The target was a bacterial transcriptional regulator of the ArsR family, and the binder was an antibody Fv with a heavy chain (HC) and a light chain (LC).

Target sequence: MTIEIIAKAFKELGHPTRLSIYKRVIRAGHQGIAVGGIQEKLDIPGSTLSHHISSLVSAGLISQRRESRTLYCIAEYEQLQAVISFLQDECCADEDNQ

Starting design: VH: QVQLQESGPGLVKPSETLSLTCTVSGFSVTKYNLHWVRQAPGKGLEWLGVIESSGDTDYNTPFTSRLTISVDTSKNQFSLKLSSVTAADTAVYYCARLEGPYLAHWGQGTLVTVSS VL: EIVLTQSPDFQSVTPKEKVTITCRASQSVDNALHWYQQKPDQSPKLLIKHVFILRSGIPSRFSGSGSGTDFTLTINSLEAEDAATYYCQQTKSLPWTFGQGTKLEIK

Predicted structure:
């Protein structure tokens, strides 16, 4: 995982609306939640929601699955874990030099 | 554990119908999108189609008139029928299940030979 | 239909070397580009999803990059077990399509 990918993820999560969207999608689990369901739960205008979802998709935080005429958002948990692990890794490593 | 297993005749005569069954375990066929992919000997992968959890289907363009994908809920299976086969339909056939938007779970594949 | 063209078709490689495989799409697939590994007589195995996300359990020597139409799979230090055929796949639009495959063999 490159620092550019990590930075992109933090940038996109650093918006209150996108953070709320992301938290709602995580709650839905591996089957995801329909875009209409996100819109209803968070009361967000459709064009605004579409833009925020696109930003989360570009960062690899959400992926999408189309079924017939329904679009689902699914959280990429492996990407989230990679971002969190990146920040946690090597904590205090310079203390190992005596 | 998620498992998929293809079964069916290994030999089919030209002009007849190729019929395969995918038996699954660890999940219900009614809850996931289920795909068929094939691979001619020595060739690459070719996506054939999907049956969605809703029951809706989508088939790759060359197969729209010949391919049927269906589900048997009582047996927890889904199937493929390909009519009017020719030698060009000789391939290893895989069933697969989505996880998210990805083909993450595959059967072992079964070779079907179309020959007189 | 979106055509995916891989390069090279075949490569004979020495262990520990860096290997690069490319996939070019005939039109933008955004980030809906995934990589599979297939060993002889086995089914394909999902390796990298969404261009750059390694599936759980895949060694960190594998990485993916690119966007839009040009994508790369990299194996940083090749191991003998990596001898296989690699396919890219797009899920931007139906019909879903695969690249023609890149076969890696060990010298």
């Amino acid at each position: 995982m490159t620092i550019e990918i990590i930075a992109k993820a933090f940038k996109e999560l650093g918006h209150p609306t996108r953070l709320s969207i992301y938290k709602r999608v995580i709650r839905a689990g591996h089957q995801g939640i329909a875009v209409g369901g996100i819109q209803e739960k968070l009361d967000i205008p459709g064009s605004t929601l579409s833009h925020h979802i696109s930003s989360l998709v570009s960062a690899g935080l959400i992926s999408q699955r189309r079924e017939s005429r329904t679009l689902y958002c699914i959280a990429e948990y492996e990407q989230l874990q990679a971002v969190i692990s990146f920040l946690q890794d090597e904590c205090c490593a310079d203390e190992d030099n005596q | 554990q998620v498992q998929l297993q293809e079964s069916g005749p290994g030999l089919v005569k030209p002009s007849e119908t190729l019929s395969l069954t995918c038996t699954v375990s660890g999940f219900s066929v009614t809850k996931y999108n289920l795909h068929w992919v094939r691979q001619a000997p020595g060739k690459g992968l070719e996506w054939l189609g999907v049956i969605e959890s809703s029951g809706d289907t989508d088939y790759n363009t060359p197969f729209t008139s010949r391919l049927t994908i269906s589900v048997d809920t009582s047996k927890n299976q889904f199937s493929l029928k390909l009519s009017s086969v020719t030698a060009a339909d000789t391939a290893v056939y895989y069933c697969a299940r989505l996880e998210g938007p990805y083909l993450a779970h595959w059967g072992q594949g079964t070779l079907v030979t179309v020959s007189s | 239909e979106i055509v995916l063209t891989q390069s090279p078709d075949f490569q004979s490689v020495t262990p520990k070397e860096k290997v690069t495989i490319t996939c070019r799409a005939s039109q933008s697939v955004d980030n809906a580009l995934h990589w599979y590994q297939q060993k002889p007589d086995q089914s394909p195995k999902l390796l990298i999803k969404h261009v750059f996300i390694l599936r759980s359990g895949i060694p960190s020597r594998f990485s993916g990059s690119g966007s839009g139409t040009d994508f790369t799979l990299t194996i940083n230090s090749l191991e003998a077990e990596d001898a296989a055929t690699y396919y890219c796949q797009q899920t931007k639009s139906l019909p879903w399509t695969f690249g023609q495959g890149t076969k890696l063999e060990i010298k």

The site centred on the strand from Ser63 to Glu67 and the adjoining Ser68. It also included the loop residues His30 and Gln31, the acidic pair Glu76 and Glu78, and a patch around Met1, Ile5 and Gly60. Numbering is sequential along each chain rather than by an antibody scheme, and residues without a chain label belong to the target. All structures were modelled, and the binding effects estimated from them have not been tested experimentally.

## Candidate 1

Under HC p.Ser28Pro/p.Ser53Arg, predicted binding was better than in the starting design. HC Ser53 had only grazed Glu67, whereas the longer, cationic arginine formed a salt bridge with it and a hydrogen bond to Gln31, apparently outweighing repulsion from nearby Arg65. HC position 28 made no lasting contact, although its contribution was not isolated. This candidate became the current lead.

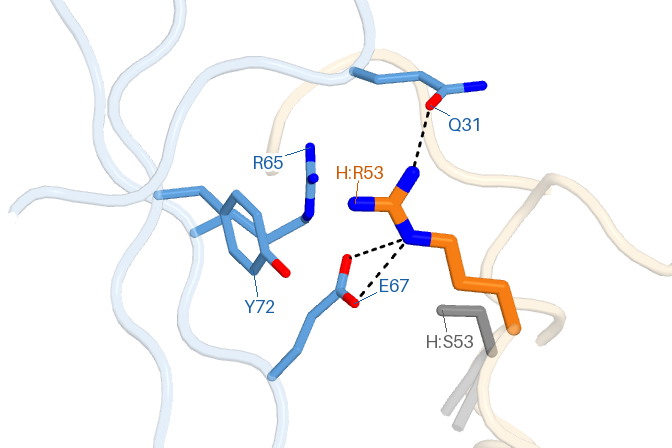
HC p.Ser53Arg is shown with the old side chain in gray, the new in orange, and target Gln31, Arg65, Glu67 and Tyr72 in blue. Dashes in these pictures mark polar contacts in a single prediction; only those that persist from model to model count as bonds in the text.

## Candidate 2

The predicted outcome for HC p.Glu52Gln/p.Tyr102Asn, relative to the current lead, was a large loss. HC Glu52 had hydrogen-bonded to Ser68, and HC Tyr102 had both packed against and hydrogen-bonded to Glu76. No reliable complex emerged, so disruption of either anchor remained an inference.

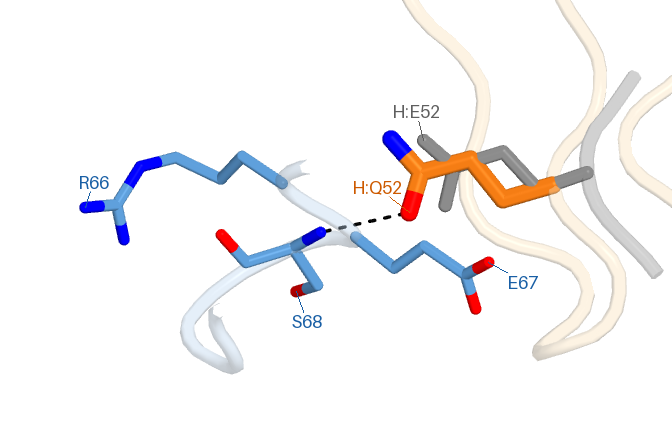
HC p.Glu52Gln is shown beside target Arg66, Glu67 and Ser68.

## Candidate 3

HC p.Arg53Ser/p.Glu99Gln produced much looser predicted binding than the current lead, with no dependable pose. HC Glu99 had only brushed His30, so losing the arginine's bonds to Gln31 and Glu67 seemed the likelier cause.

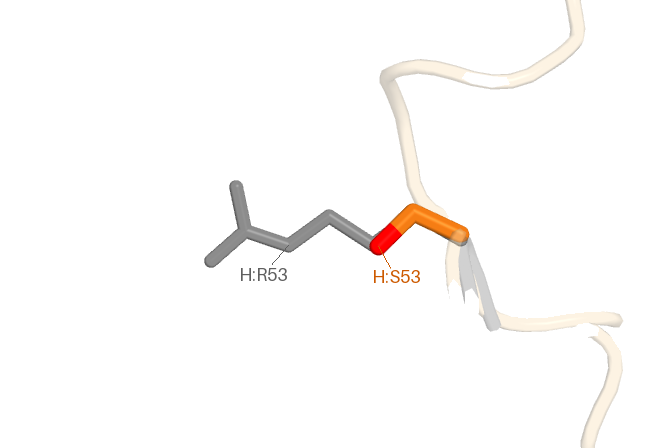
HC p.Arg53Ser is shown with the two binders superimposed.

## Candidate 4

Under HC p.Asn33Trp/p.Arg53Gln/p.Asp56Met and LC p.Ser56Leu, modelled binding was far worse. The mutations removed the charge paired with Glu67, added bulk beside it, and replaced side chains that hydrogen-bonded to Ser68 and Glu78 with nonpolar ones. The antibody could not be placed confidently, and no single cause could be identified.

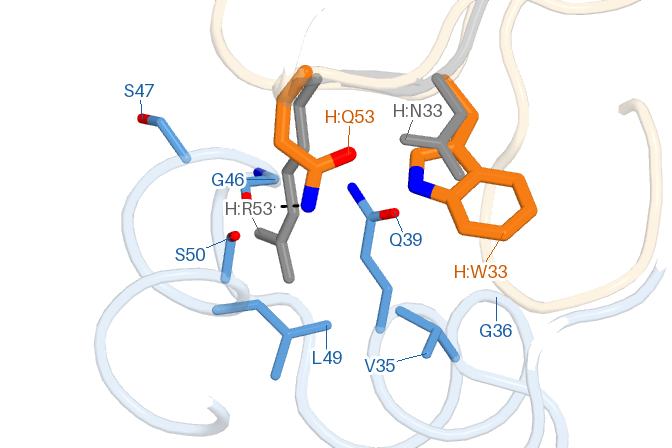
HC p.Asn33Trp/p.Arg53Gln is shown on superimposed binders near target Val35, Gln39, Ser47 and Leu49.

## Candidate 5

The computed outcome for HC p.Asn33Pro and LC p.His50Asn was a loss against the current lead. HC Asn33 had packed against Glu67, which proline scarcely reached. LC position 50 exchanged packing and a backbone hydrogen bond at Val57 for a hydrogen bond to Glu76, and LC Lys49 stopped packing against Glu78. New contacts elsewhere apparently did not compensate.

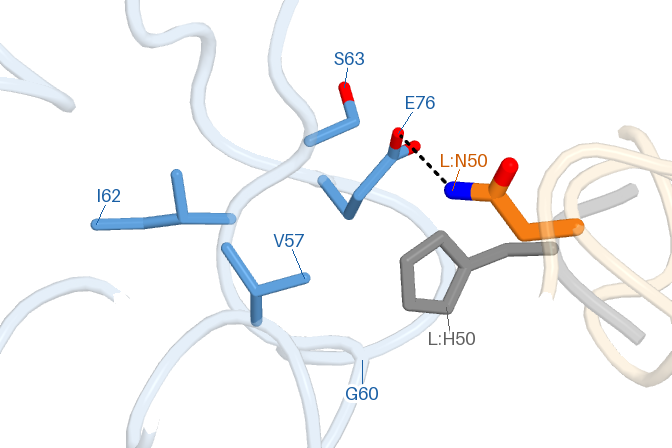
LC p.His50Asn is shown among target Val57, Gly60, Ser63 and Glu76.

## Candidate 6

Compared with the current lead, HC p.Arg53Ser/p.Leu98Gln gave much weaker predicted binding. Serine could not preserve the salt bridge to Glu67, and glutamine replaced a leucine that had rested against Arg65. The resulting pose was too uncertain to interpret.

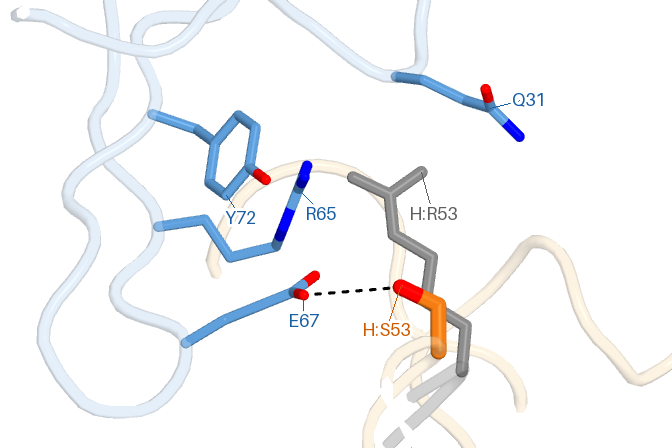
HC p.Arg53Ser is shown with target Gln31, Arg65, Glu67 and Tyr72.

## Candidate 7

Under HC p.Leu98Glu and LC p.Ala32Tyr/p.Leu54Gln/p.Leu94Ser, predicted binding was better. HC Glu98 retained the leucine's packing against Arg65 and added a salt bridge to it. LC Tyr32 hydrogen-bonded to the Gln64 backbone, where alanine had made no stable contact. LC position 54 still only skimmed Glu78, and LC position 94 remained disengaged. Meanwhile, HC Arg53 settled against Tyr72 and no longer lay close to Arg65. The new polar bonds plausibly drove the gain, although neither was tested alone. All four mutations entered the current lead.

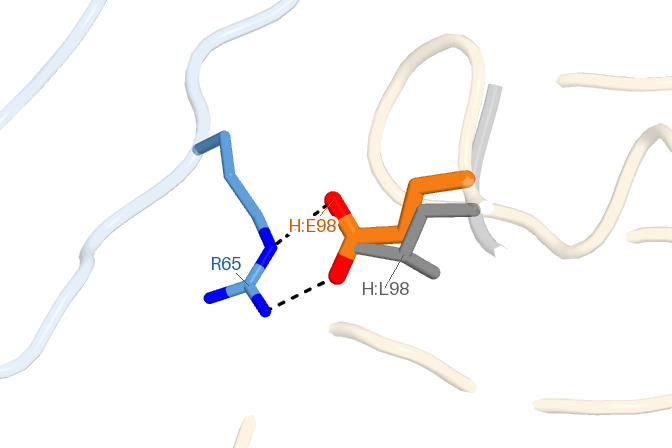
HC p.Leu98Glu is shown beside target Arg65.

## Candidate 8

The modelled result of HC p.Arg53Tyr/p.Tyr102Phe and LC p.Asn31Phe/p.Phe52Asp was a large loss, without a credible pose. The mutations removed the charge facing Glu67, the hydroxyl facing Glu76 and the amide bonded to the Val57 backbone. They also put a carboxylate where LC Phe52 had covered Met1, Ile5 and Gly60, probably a poor match for that nonpolar surface.

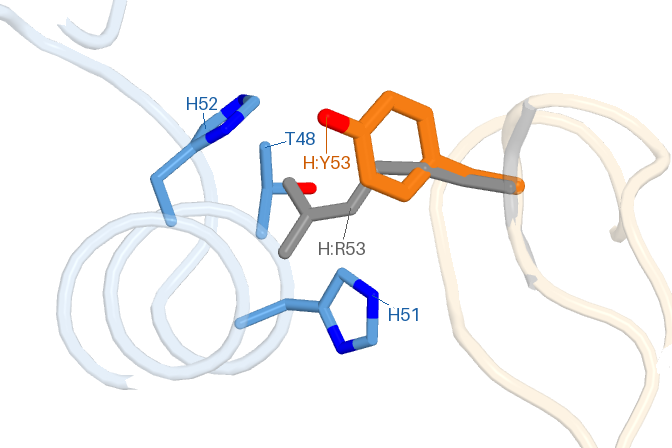
HC p.Arg53Tyr is shown on superimposed binders near target Thr48, His51 and His52.

## Candidate 9

HC p.Asn33Leu with LC p.Val51Ala produced tighter predicted binding than the current lead. HC position 33 traded a hydrogen bond to Glu67 for packing against it, while LC position 51 had no persistent contact before or after. Hydrogen bonds appeared from the HC Lys31 backbone and HC Arg53 to Gln31, and from HC Asp56 to Ser68, suggesting that the surrounding loops fitted better. Both mutations were carried forward.

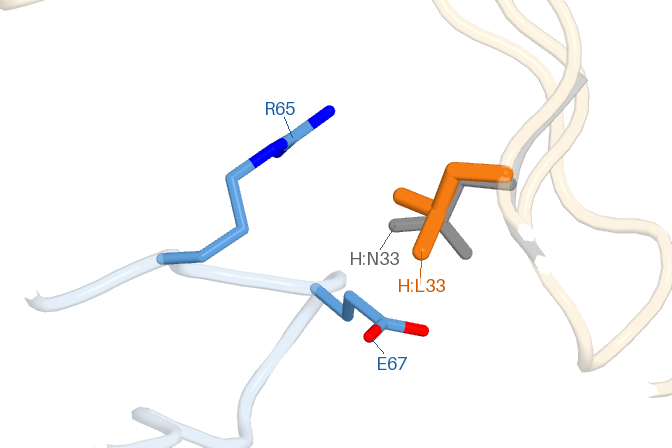
HC p.Asn33Leu is shown with target Arg65 and Glu67.

## Candidate 10

Under HC p.Lys31Gln and LC p.Ile53Ser, computed binding was essentially unaffected. HC position 31 bonded to Gln31 through its backbone, which probably explained its tolerance. LC position 53 gave up packing against Gly60, Glu76, Glu78 and Gln79 for a hydrogen bond to Gln79, which may have offset this and other lost contacts. The current lead was retained.

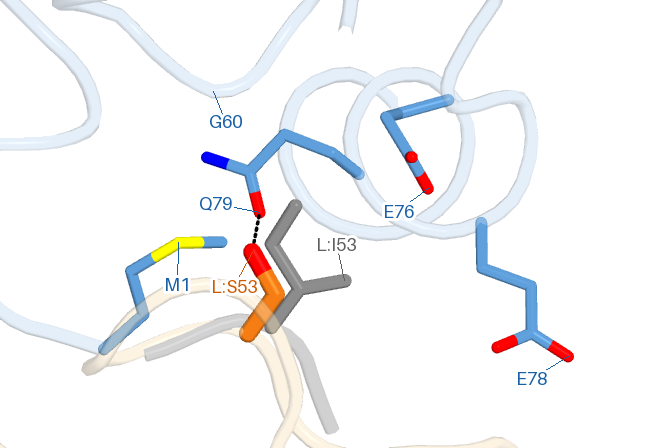
LC p.Ile53Ser is shown among target Gly60, Glu76, Glu78 and Gln79.

## Candidate 11

The predicted outcome for HC p.Val50Ser/p.Glu99Asp and LC p.Phe52Gly/p.Arg55Gly was a large loss, with no well-defined complex. HC Val50 and LC Arg55 had been marginal contacts, while HC Glu99 had packed against His30. Removing the LC Phe52 ring from Met1, Ile5, Ala59 and Gly60 was a plausible cause, and the two glycines may also have loosened their loop.

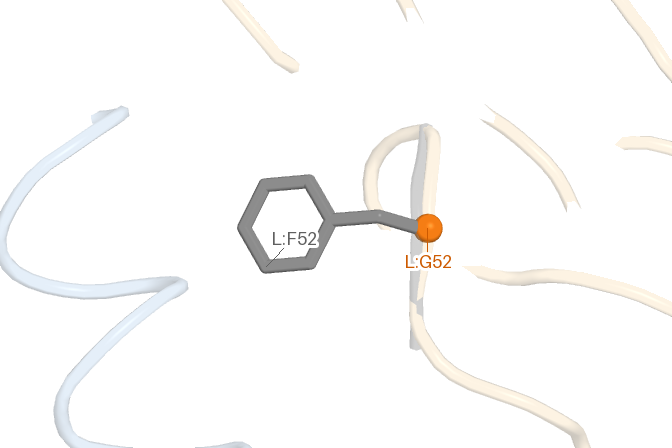
LC p.Phe52Gly is shown with the two binders superimposed.

## Candidate 12

HC p.Lys31Arg/p.Leu33Asp/p.Arg53Ser with LC p.Tyr32Asn gave much looser modelled binding than the current lead. Glu67 lost its arginine partner, the leucine against it became a potentially repulsive aspartate, and the tyrosine that had reached Gln64 gave way to a shorter residue. New contacts could not be assigned reliably.

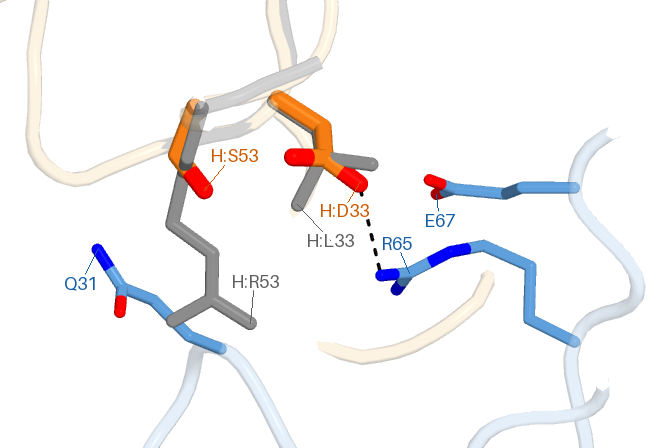
HC p.Leu33Asp/p.Arg53Ser is shown on superimposed binders near target Gln31, Arg65 and Glu67.

## Candidate 13

Under HC p.Leu33Gln and LC p.Phe52Met, predicted binding was far worse. Glutamine still packed against Glu67, but methionine kept only Ile5 among the phenylalanine's partners. HC Arg53 also approached the like-charged Arg65, against which LC Trp96 no longer packed. A flexible chain may have covered the nonpolar patch less well than a ring, although either mutation could have contributed.

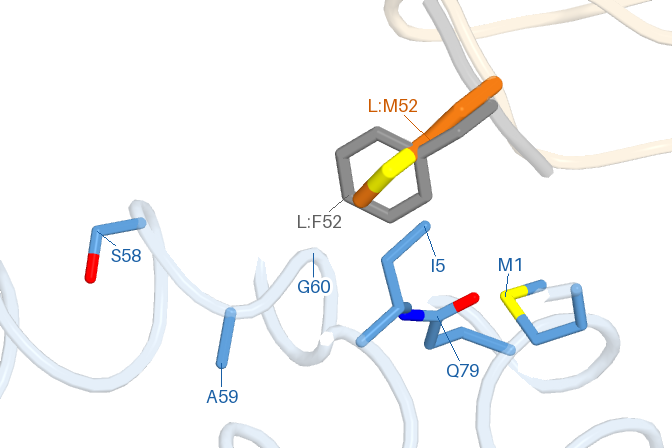
LC p.Phe52Met is shown with target Met1, Ile5, Ala59 and Gly60.

## Candidate 14

Against the current lead, the computed outcome for HC p.Arg53Val and LC p.Lys49Asn was a large loss. The arginine had paired with Glu67, and the framework lysine with both Glu76 and Glu78. Neutralising both probably cost these salt bridges, and no trustworthy pose remained.

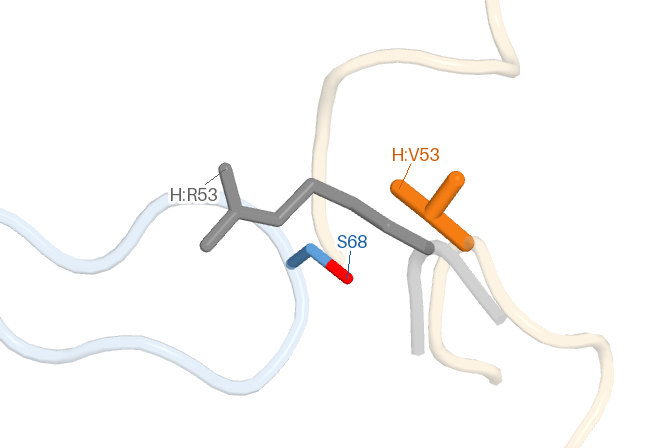
HC p.Arg53Val is shown on superimposed binders near target Ser68.

## Candidate 15

HC p.Arg53Ser/p.Glu98Thr with LC p.Gln54Leu/p.Thr91Phe produced much weaker predicted binding. The salt bridges to Glu67 and Arg65 disappeared, and the antibody adopted a different pose. HC Thr98 only grazed Ser58, and HC Ser53 and LC Leu54 lacked lasting contacts. LC position 91, previously disengaged, now packed against Met1 and bonded to it backbone to backbone, apparently a poor exchange.

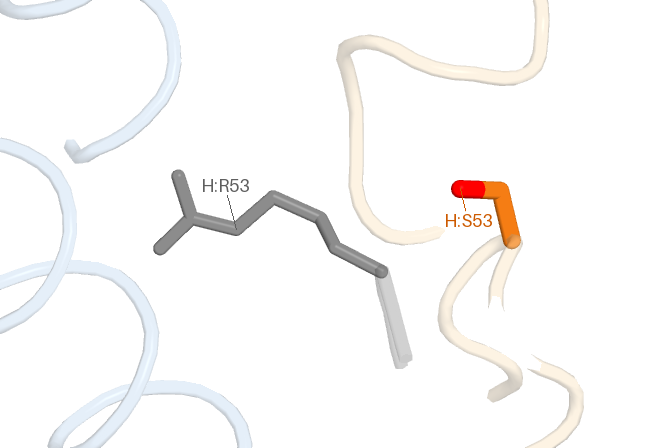
HC p.Arg53Ser is shown in an overlay of the two binders.

## Candidate 16

Under HC p.Leu33Ile and LC p.Asn31Gln/p.Gln54Leu/p.Ser94Asp, modelled binding was far worse. HC Ile33 still packed against Glu67 and added Arg65, LC Gln31 kept the Val57 backbone bond and added Ser58, and the other two positions stayed peripheral. Hydrogen bonds from HC Lys31 and HC Arg53 to target Gln31 were lost, as was LC Trp96 packing against Arg65. These modest changes did not fully explain so large a decline.

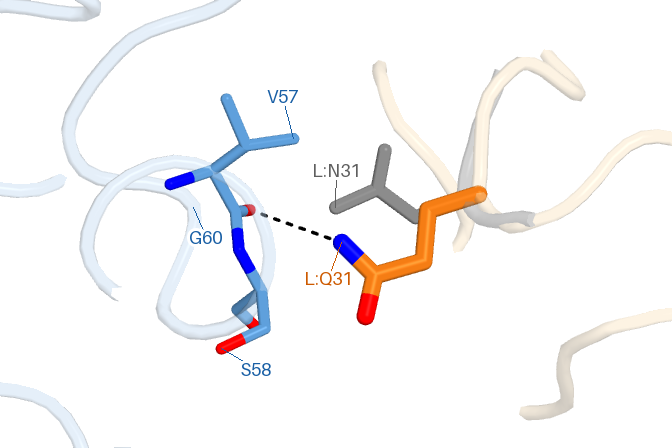
LC p.Asn31Gln is shown beside target Val57, Ser58 and Gly60.

## Candidate 17

The predicted result of HC p.Leu33Tyr/p.Tyr102Gly and LC p.Asn31His/p.Phe52Leu was a large loss. The mutations added bulk beside Glu67, deleted a side chain that held Glu76, altered the partner of the Val57 backbone and shrank the residue covering the nonpolar patch. With the antibody's placement uncertain, their effects could not be separated.

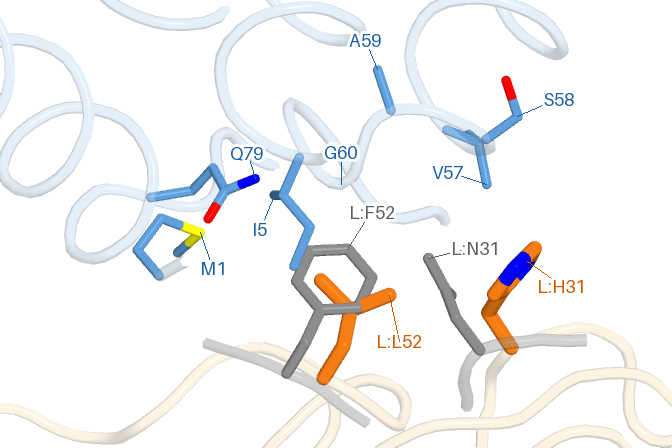
LC p.Asn31His/p.Phe52Leu is shown among target Met1, Ile5, Val57 and Gly60.

## The final design and the target's preferences

Candidate 9 was the best design overall, with a confidently modelled interface and far better predicted binding than the start. It carried HC p.Ser28Pro/p.Asn33Leu/p.Ser53Arg/p.Leu98Glu and LC p.Ala32Tyr/p.Val51Ala/p.Leu54Gln/p.Leu94Ser.

Final design: VH: QVQLQESGPGLVKPSETLSLTCTVSGFPVTKYLLHWVRQAPGKGLEWLGVIERSGDTDYNTPFTSRLTISVDTSKNQFSLKLSSVTAADTAVYYCAREEGPYLAHWGQGTLVTVSS VL: EIVLTQSPDFQSVTPKEKVTITCRASQSVDNYLHWYQQKPDQSPKLLIKHAFIQRSGIPSRFSGSGSGTDFTLTINSLEAEDAATYYCQQTKSSPWTFGQGTKLEIK

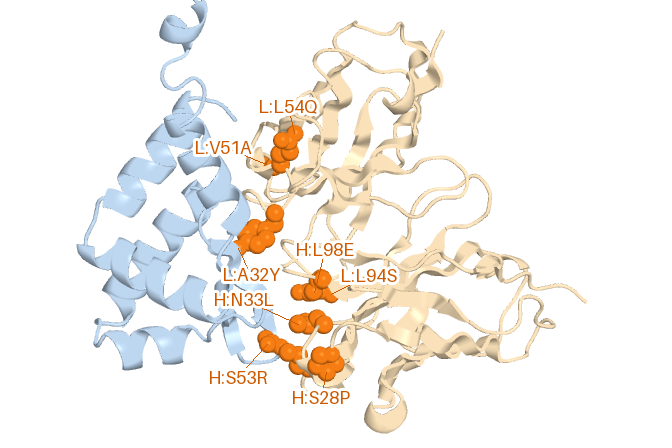
The final complex is shown with the target in pale blue, the binder in pale orange and the mutated side chains as orange spheres.

The predictions favored complementary charges: arginine at HC 53 for Glu67, glutamate at HC 98 for Arg65, and lysine at LC 49 for Glu76 and Glu78. Around these, they favored leucine at HC 33, phenylalanine at LC 52 over the nonpolar patch, tyrosines at HC 102 and LC 32 for Glu76 and the Gln64 backbone, and hydrogen bonds from HC Glu52 and HC Asp56 to Ser68. Glutamine at HC 31 and serine at LC 53 were tolerated together.

Because mutations always came in groups, each preference remained an inference. The clearest changes to avoid were replacements of HC Arg53, HC Tyr102 or LC Phe52, which always accompanied large predicted losses. The same held for HC Leu33, even with isoleucine, suggesting that nonpolar character alone might not suffice there.